Biochemist: The target is an OmpR/PhoB-type domain-containing protein from Bordetella.

Target sequence: MVAGAAAISGSAGLVRPAPRGQPWRVLYQGWVLVTPTGKRIHLTSTERACFACLLDNPKRELSRAAMRAFMTATNLRSVNVAISRLRKKVQDSGDRLPLHTVHGMGYVFVGDLATQE

Starting nanobody sequence: QVQLVESGGGLAKPGGSLRLSCVATGTLYGVLSKGWYRQAPGKDRELVAEIFSDGDIFYADSVKGRFTISRDDAKNAVYLQMSDLKSEDTAVYYCNILSLRSPSSLSDYYHYWGQGTRVTVSS

In silico complex, binder last:
Amino acid sequence: MVAGAAAISGSAGLVRPAPRGQPWRVLYQGWVLVTPTGKRIHLTSTERACFACLLDNPKRELSRAAMRAFMTATNLRSVNVAISRLRKKVQDSGDRLPLHTVHGMGYVFVGDLATQE
Amino acid sequence: QVQLVESGGGLAKPGGSLRLSCVATGTLYGVLSKGWYRQAPGKDRELVAEIFSDGDIFYADSVKGRFTISRDDAKNAVYLQMSDLKSEDTAVYYCNILSLRSPSSLSDYYHYWGQGTRVTVSS
Repeated sequence: MVAGAAAISGSAGLVRPAPRGQPWRVLYQGWVLVTPTGKRIHLTSTERACFACLLDNPKRELSRAAMRAFMTATNLRSVNVAISRLRKKVQDSGDRLPLHTVHGMGYVFVGDLATQE
Repeated sequence: QVQLVESGGGLAKPGGSLRLSCVATGTLYGVLSKGWYRQAPGKDRELVAEIFSDGDIFYADSVKGRFTISRDDAKNAVYLQMSDLKSEDTAVYYCNILSLRSPSSLSDYYHYWGQGTRVTVSS
């Protein structure tokens, strides 16, 4: 790989932070998230619903429409709080949750999330 | 193309402070997060602090309460205020911006990295 700005415009931007490890997985019918380093995170019902939507979407997007259609009685503010709390839970285990807000759309999971448990 | 330029590294004594700055040049599409990673000799690069586009902020446990991340979106900048520095904080610090590669809604995300700025904490 060529160092410098030209290389960055190409392949360098695809490199993920180390350690990468295994893909993210969801086990036990959506109740446990497994991080790339093998840590097990117990999910709340809201967090589980978020991952159900992500797994059902090949692009790993969680749209506002999907949130409302799947998560009855939940508003966007409640999902934002749940995701912030989940980021902290994952951080406490030593990993980084790659779930990011996309303006006008909802959330995207920027990482390798295995298709089924 | 996009370049990230870090500054503010250097030598500090234990208990001291440093402020790291990172400014992006070029065009960024749909910034998802800005952050700081570090790599000590012989170790893997690790996340130090990250600020998400929704304003959520995370810190590594080892720096929580001592480091503060902030951003200036108008300047495409991210900062790390480091206080109460310890010898364990000695590392090369890398700016990272996670952004869409194009303005489309495709899942084509890029981690842009700076070249790093060295921080050395020694008595």

Structural biologist: All structures and binding outcomes here are computed predictions, not measurements.

Biochemist: The first trial is L98S in CDR3, numbering sequentially along each chain. Is predicted binding stronger or weaker?

Structural biologist: Much weaker. Leucine packs against the target's H100 and V110, while serine holds no steady contact. The pose shifts, and new packing of the binder's Y109 and H111 on target R16 does not compensate. Serine is probably too small and polar for this patch.

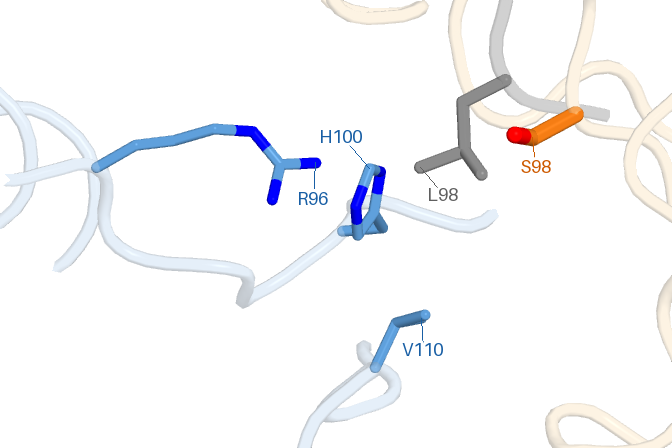
L98S beside target R96, H100 and V110, with the old side chain gray, the new one orange and target residues blue. Here and below, any dashes link polar atoms that lie close in one sampled model; some don't hold up in repeat predictions, and the text doesn't count them.

Biochemist: Following D54Q in CDR2, how does the model compare with the baseline?

Structural biologist: It is predicted to bind comparably. Aspartate forms a salt bridge with target R87, and both packs against and hydrogen-bonds to target T101. Neutral glutamine keeps only the hydrogen bond, in a shifted pose, so this salt bridge seems dispensable.

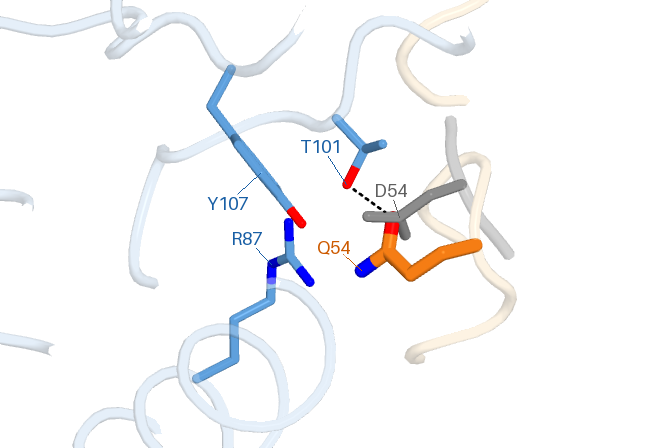
D54Q with target R87, T101 and Y107.

Biochemist: Does L32Q in CDR1 make this a weaker binder?

Structural biologist: Yes, far weaker in the prediction. Leucine rests against H100 on a target strand, and with glutamine no reliable pose emerges. Losing a nonpolar surface against the histidine ring may be part of the cause.

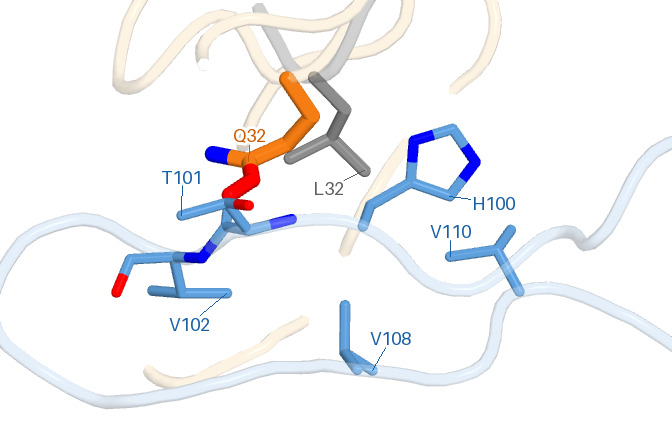
L32Q with target H100, T101, V102, V108 and V110.

Biochemist: Is S33R, also in CDR1, expected to gain affinity?

Structural biologist: No, predicted affinity falls sharply. Serine only grazes the target's R96 and H100, and the arginine variant cannot be placed with confidence. A small residue with little contact may still occupy a spot with no room for a large one.

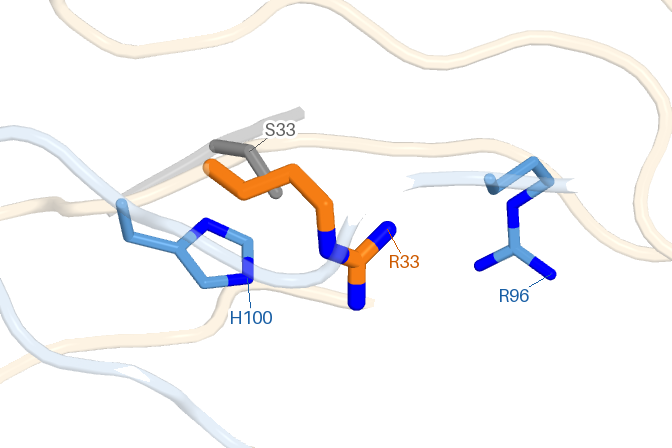
S33R with target R96 and H100.

Biochemist: Would the nanobody bind better or worse after Y110L in CDR3?

Structural biologist: Neither; it should be similar, by the prediction. Tyrosine hydrogen-bonds to the backbone of target S9 and packs on S9 and G13. Leucine merely brushes target A3 as the pose moves. These contacts near the target's N-terminus apparently contribute little.

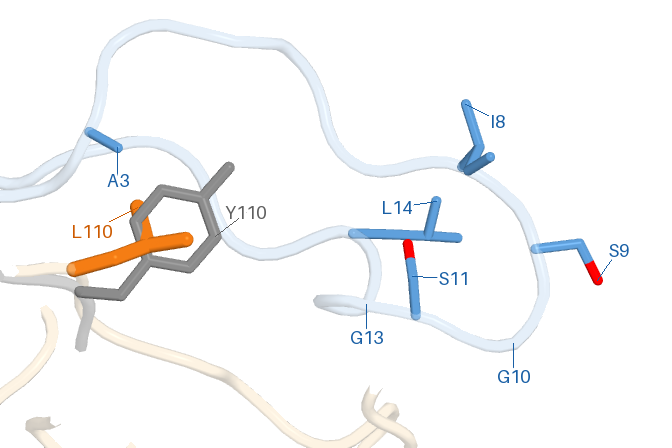
Y110L with target A3, S9, G13 and nearby residues.

Biochemist: Stronger or weaker for E50R in CDR2?

Structural biologist: Far weaker, as modelled. Glutamate lies against R96 in a target loop and forms a salt bridge with it. With arginine there is no trustworthy pose, plausibly because an attractive charge pair becomes a bulkier, repulsive one.

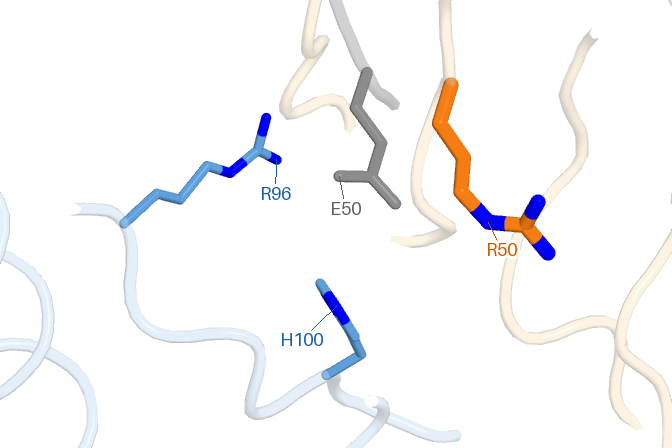
E50R with target R96 and H100.

Biochemist: How does L98M in CDR3 compare with the baseline?

Structural biologist: Predicted binding is about equal. The pose shifts, but methionine packs on target H100 and V110 just as leucine does. Together with the serine result, this suggests the position needs hydrophobic bulk and allows some freedom of shape.

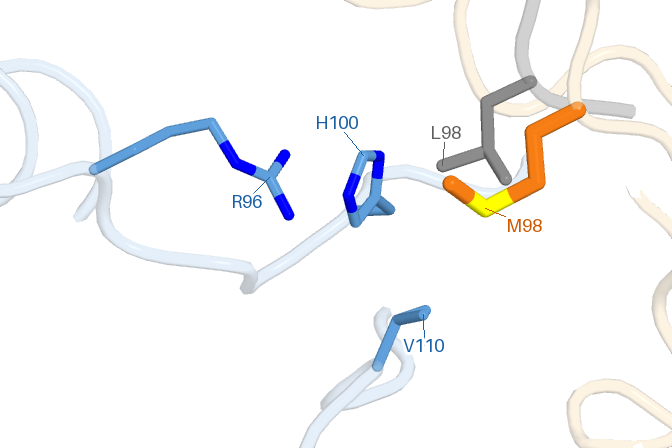
L98M with target R96, H100 and V110.

Biochemist: Does L32I in CDR1 weaken binding?

Structural biologist: Yes, a large loss is predicted. Leucine's packing on target H100 gives way to an uncertain pose. Isoleucine is just as nonpolar but branches closer to the backbone. Since glutamine also does poorly, leucine's particular shape probably matters.

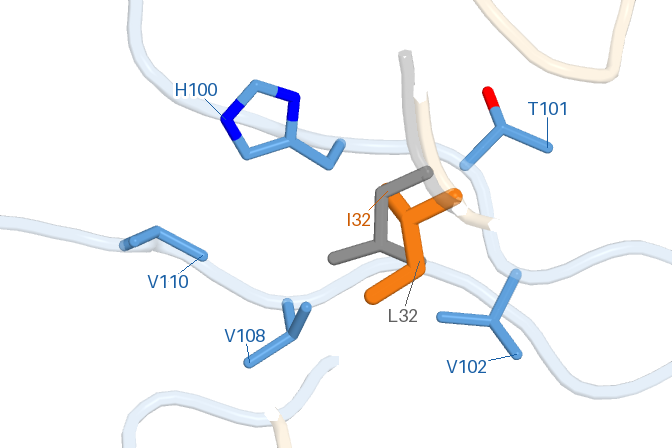
L32I with target H100, T101, V102, V108 and V110.

Biochemist: Is H111R in CDR3 a gain-of-affinity edit?

Structural biologist: Yes, predicted affinity improves, and this becomes the baseline. Histidine scarcely reaches the target's V15 and R96. In the shifted pose, arginine sits near R96, a like charge that would ordinarily repel it. The contacts do not explain the gain.

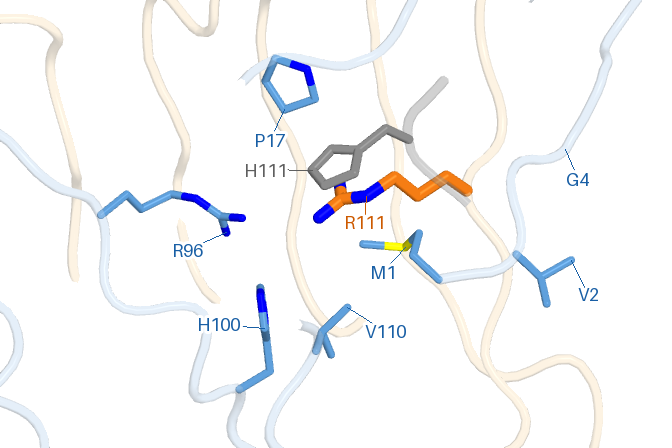
H111R with target P17, R96, H100, V110 and nearby residues.

Biochemist: With H111R in place, is binding better or worse after S33R in CDR1?

Structural biologist: Much worse, the prediction says. Serine now just grazes target H100, and arginine again leaves the complex without a dependable pose. The new baseline seems no better able to accommodate it.

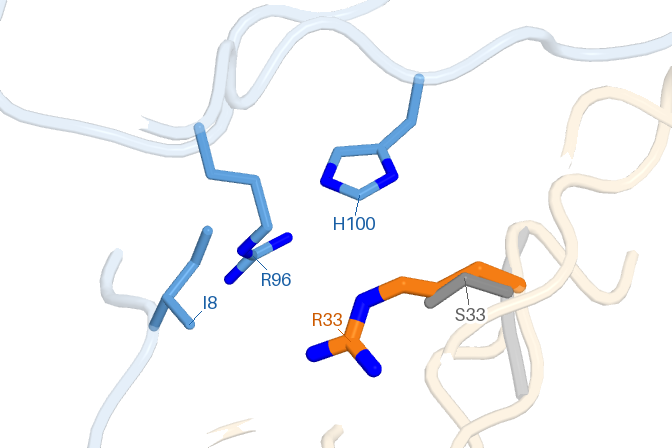
S33R with target I8, R96 and H100.

Biochemist: Which word fits the S104R variant in CDR3, stronger or weaker?

Structural biologist: Neither; computed binding is about equal. Serine and arginine both make only glancing contact with target M105. The position probably lies at the edge of the interface, where extra size and charge matter little.

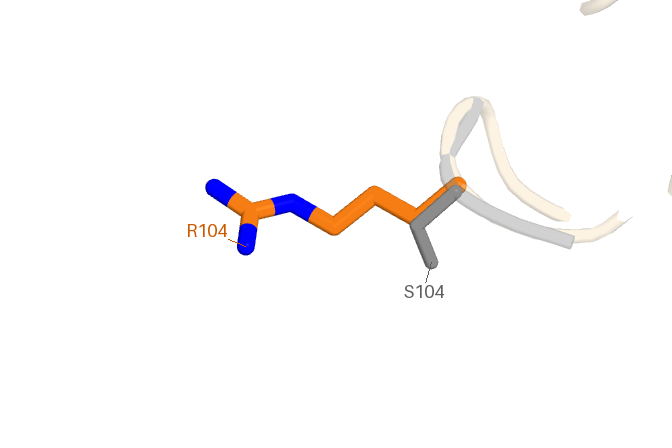
S104R, with no target residue close enough to be drawn.

Biochemist: Following F58S in CDR2, where does the binder stand against the baseline?

Structural biologist: It is predicted to bind far worse. The phenylalanine ring packs against Q91 on a target helix and R96 in the neighboring loop. Serine yields no convincing pose, probably because it cannot supply that broad packing surface.

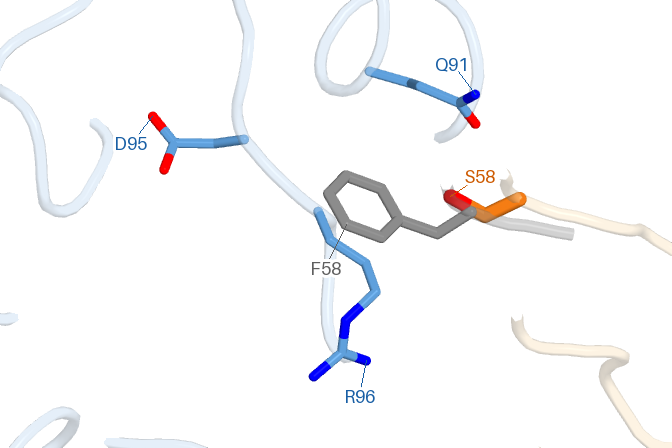
F58S with target Q91, D95 and R96.

Biochemist: And does F58I make it a weaker binder?

Structural biologist: Yes, much weaker in the model. The pose shifts, and isoleucine packs on target R87, K88 and Q91, giving up phenylalanine's contact with R96. Hydrophobic contact alone seems insufficient. Both edits here are consistent with a need for a large, flat ring.

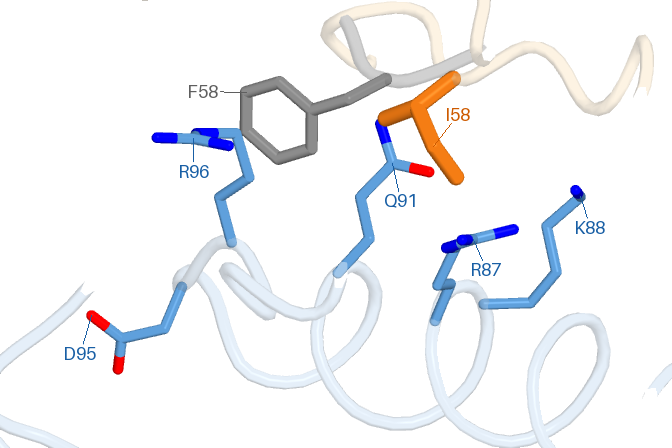
F58I with target R87, K88, Q91, D95 and R96.

Biochemist: Does S107A in CDR3 raise affinity?

Structural biologist: No, it reduces predicted affinity. Serine packs against and hydrogen-bonds to E61 on a target strand. Alanine packs on target K59 and E61 and has a backbone hydrogen bond to E61, but it lacks a hydroxyl. That group is likely a useful partner for the carboxylate.

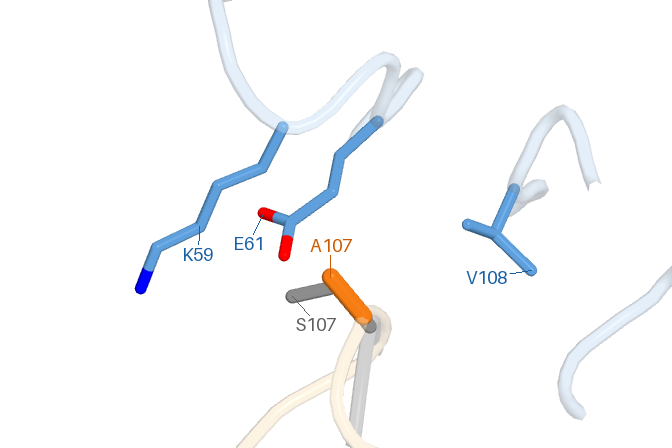
S107A with target K59, E61 and V108.

Biochemist: Would binding be better or worse after S33L in CDR1?

Structural biologist: Far worse, according to the prediction. Serine's light touch on target H100 is replaced by an unresolved pose. Leucine is uncharged yet fares poorly like arginine, so size is the likelier common cause, whether through crowding the target or disturbing CDR1.

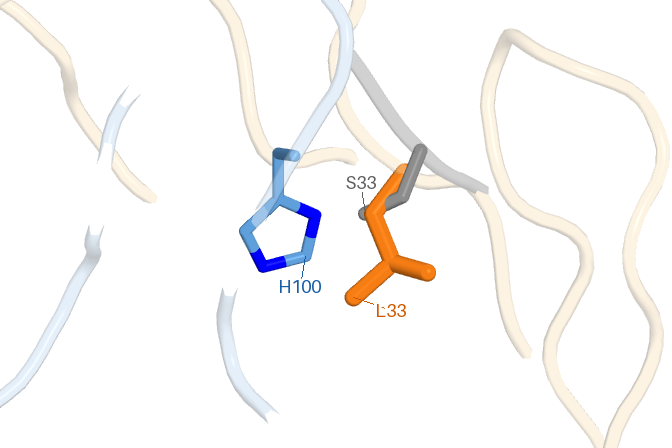
S33L with target H100.

Biochemist: For F52Y in CDR2, is binding stronger or weaker?

Structural biologist: Stronger, as computed, so it joins H111R in the baseline. Tyrosine keeps phenylalanine's packing on target R87 and H100 and adds a hydrogen bond to the backbone of target L97. The pose adjusts, and the binder's L32 gains a backbone hydrogen bond to H100. The added hydroxyl plausibly secures a ring that already fits.

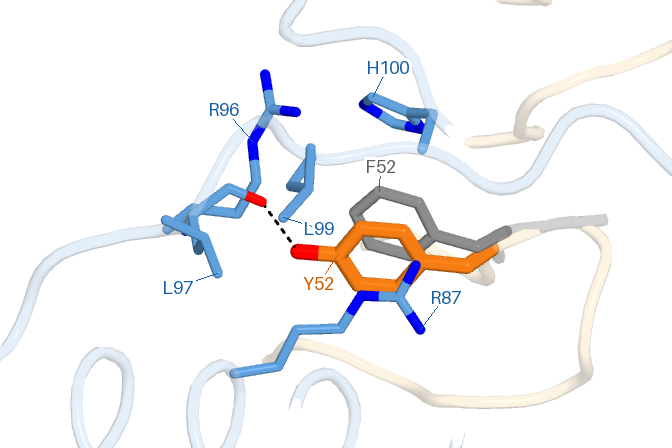
F52Y with target R87, R96, L97, L99 and H100.

Biochemist: How does V31I in CDR1 compare with that baseline?

Structural biologist: It is expected to bind comparably. Neither valine nor isoleucine keeps a lasting contact with the target, so the extra carbon presumably has nothing to pack against there.

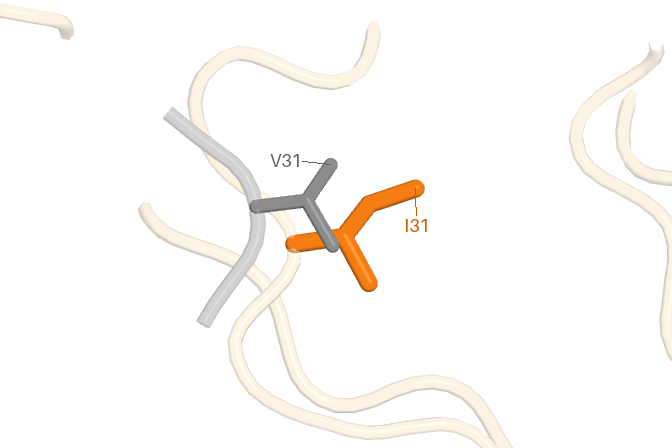
V31I, with no target residue near enough to be drawn.

Biochemist: Does S104T in CDR3 weaken binding?

Structural biologist: Not weaker, just equivalent in the prediction. Serine skims target M105, and threonine makes no steady contact. As with arginine, this position appears to matter little.

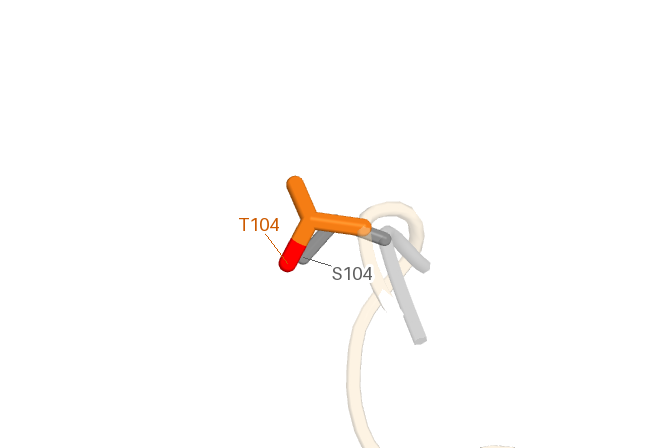
S104T, with no target residue within drawing range.

Biochemist: Which design is best overall?

Structural biologist: The one carrying F52Y and H111R. It is predicted to bind far better than the starting nanobody, with a confidently modelled interface.

Final sequence: QVQLVESGGGLAKPGGSLRLSCVATGTLYGVLSKGWYRQAPGKDRELVAEIYSDGDIFYADSVKGRFTISRDDAKNAVYLQMSDLKSEDTAVYYCNILSLRSPSSLSDYYRYWGQGTRVTVSS

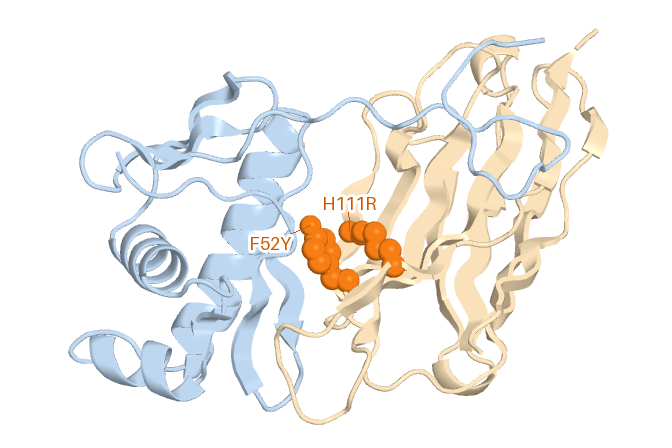
The final complex, with the target pale blue, the binder pale orange and the side chains changed by F52Y and H111R as orange spheres.

Biochemist: What does this target want from a binder?

Structural biologist: The predictions favor well-fitted nonpolar packing around the target's H100. On the binder, that means leucine at 32, leucine or methionine at 98, which also reaches target V110, and tyrosine at 52, which adds a hydrogen bond to the target's backbone.

Around target R96, they favor an acidic residue at binder position 50 and an aromatic ring at 58, which also covers target Q91. A serine at binder position 107 suits target E61. Arginine is preferred to histidine at binder position 111, though the reason is unclear.

The binder's S53, D56, Y59, L106 and Y109 also contact the target, but no trial tests them. Binder positions 31, 54, 104 and 110 tolerate the edits tried, without gain.

The predictions argue against enlarging the binder's S33, reversing the charge at 50, shrinking 98 to serine, or removing the ring at 58 or the hydroxyl at 107. At 32, they disfavor even a swap as conservative as leucine to isoleucine.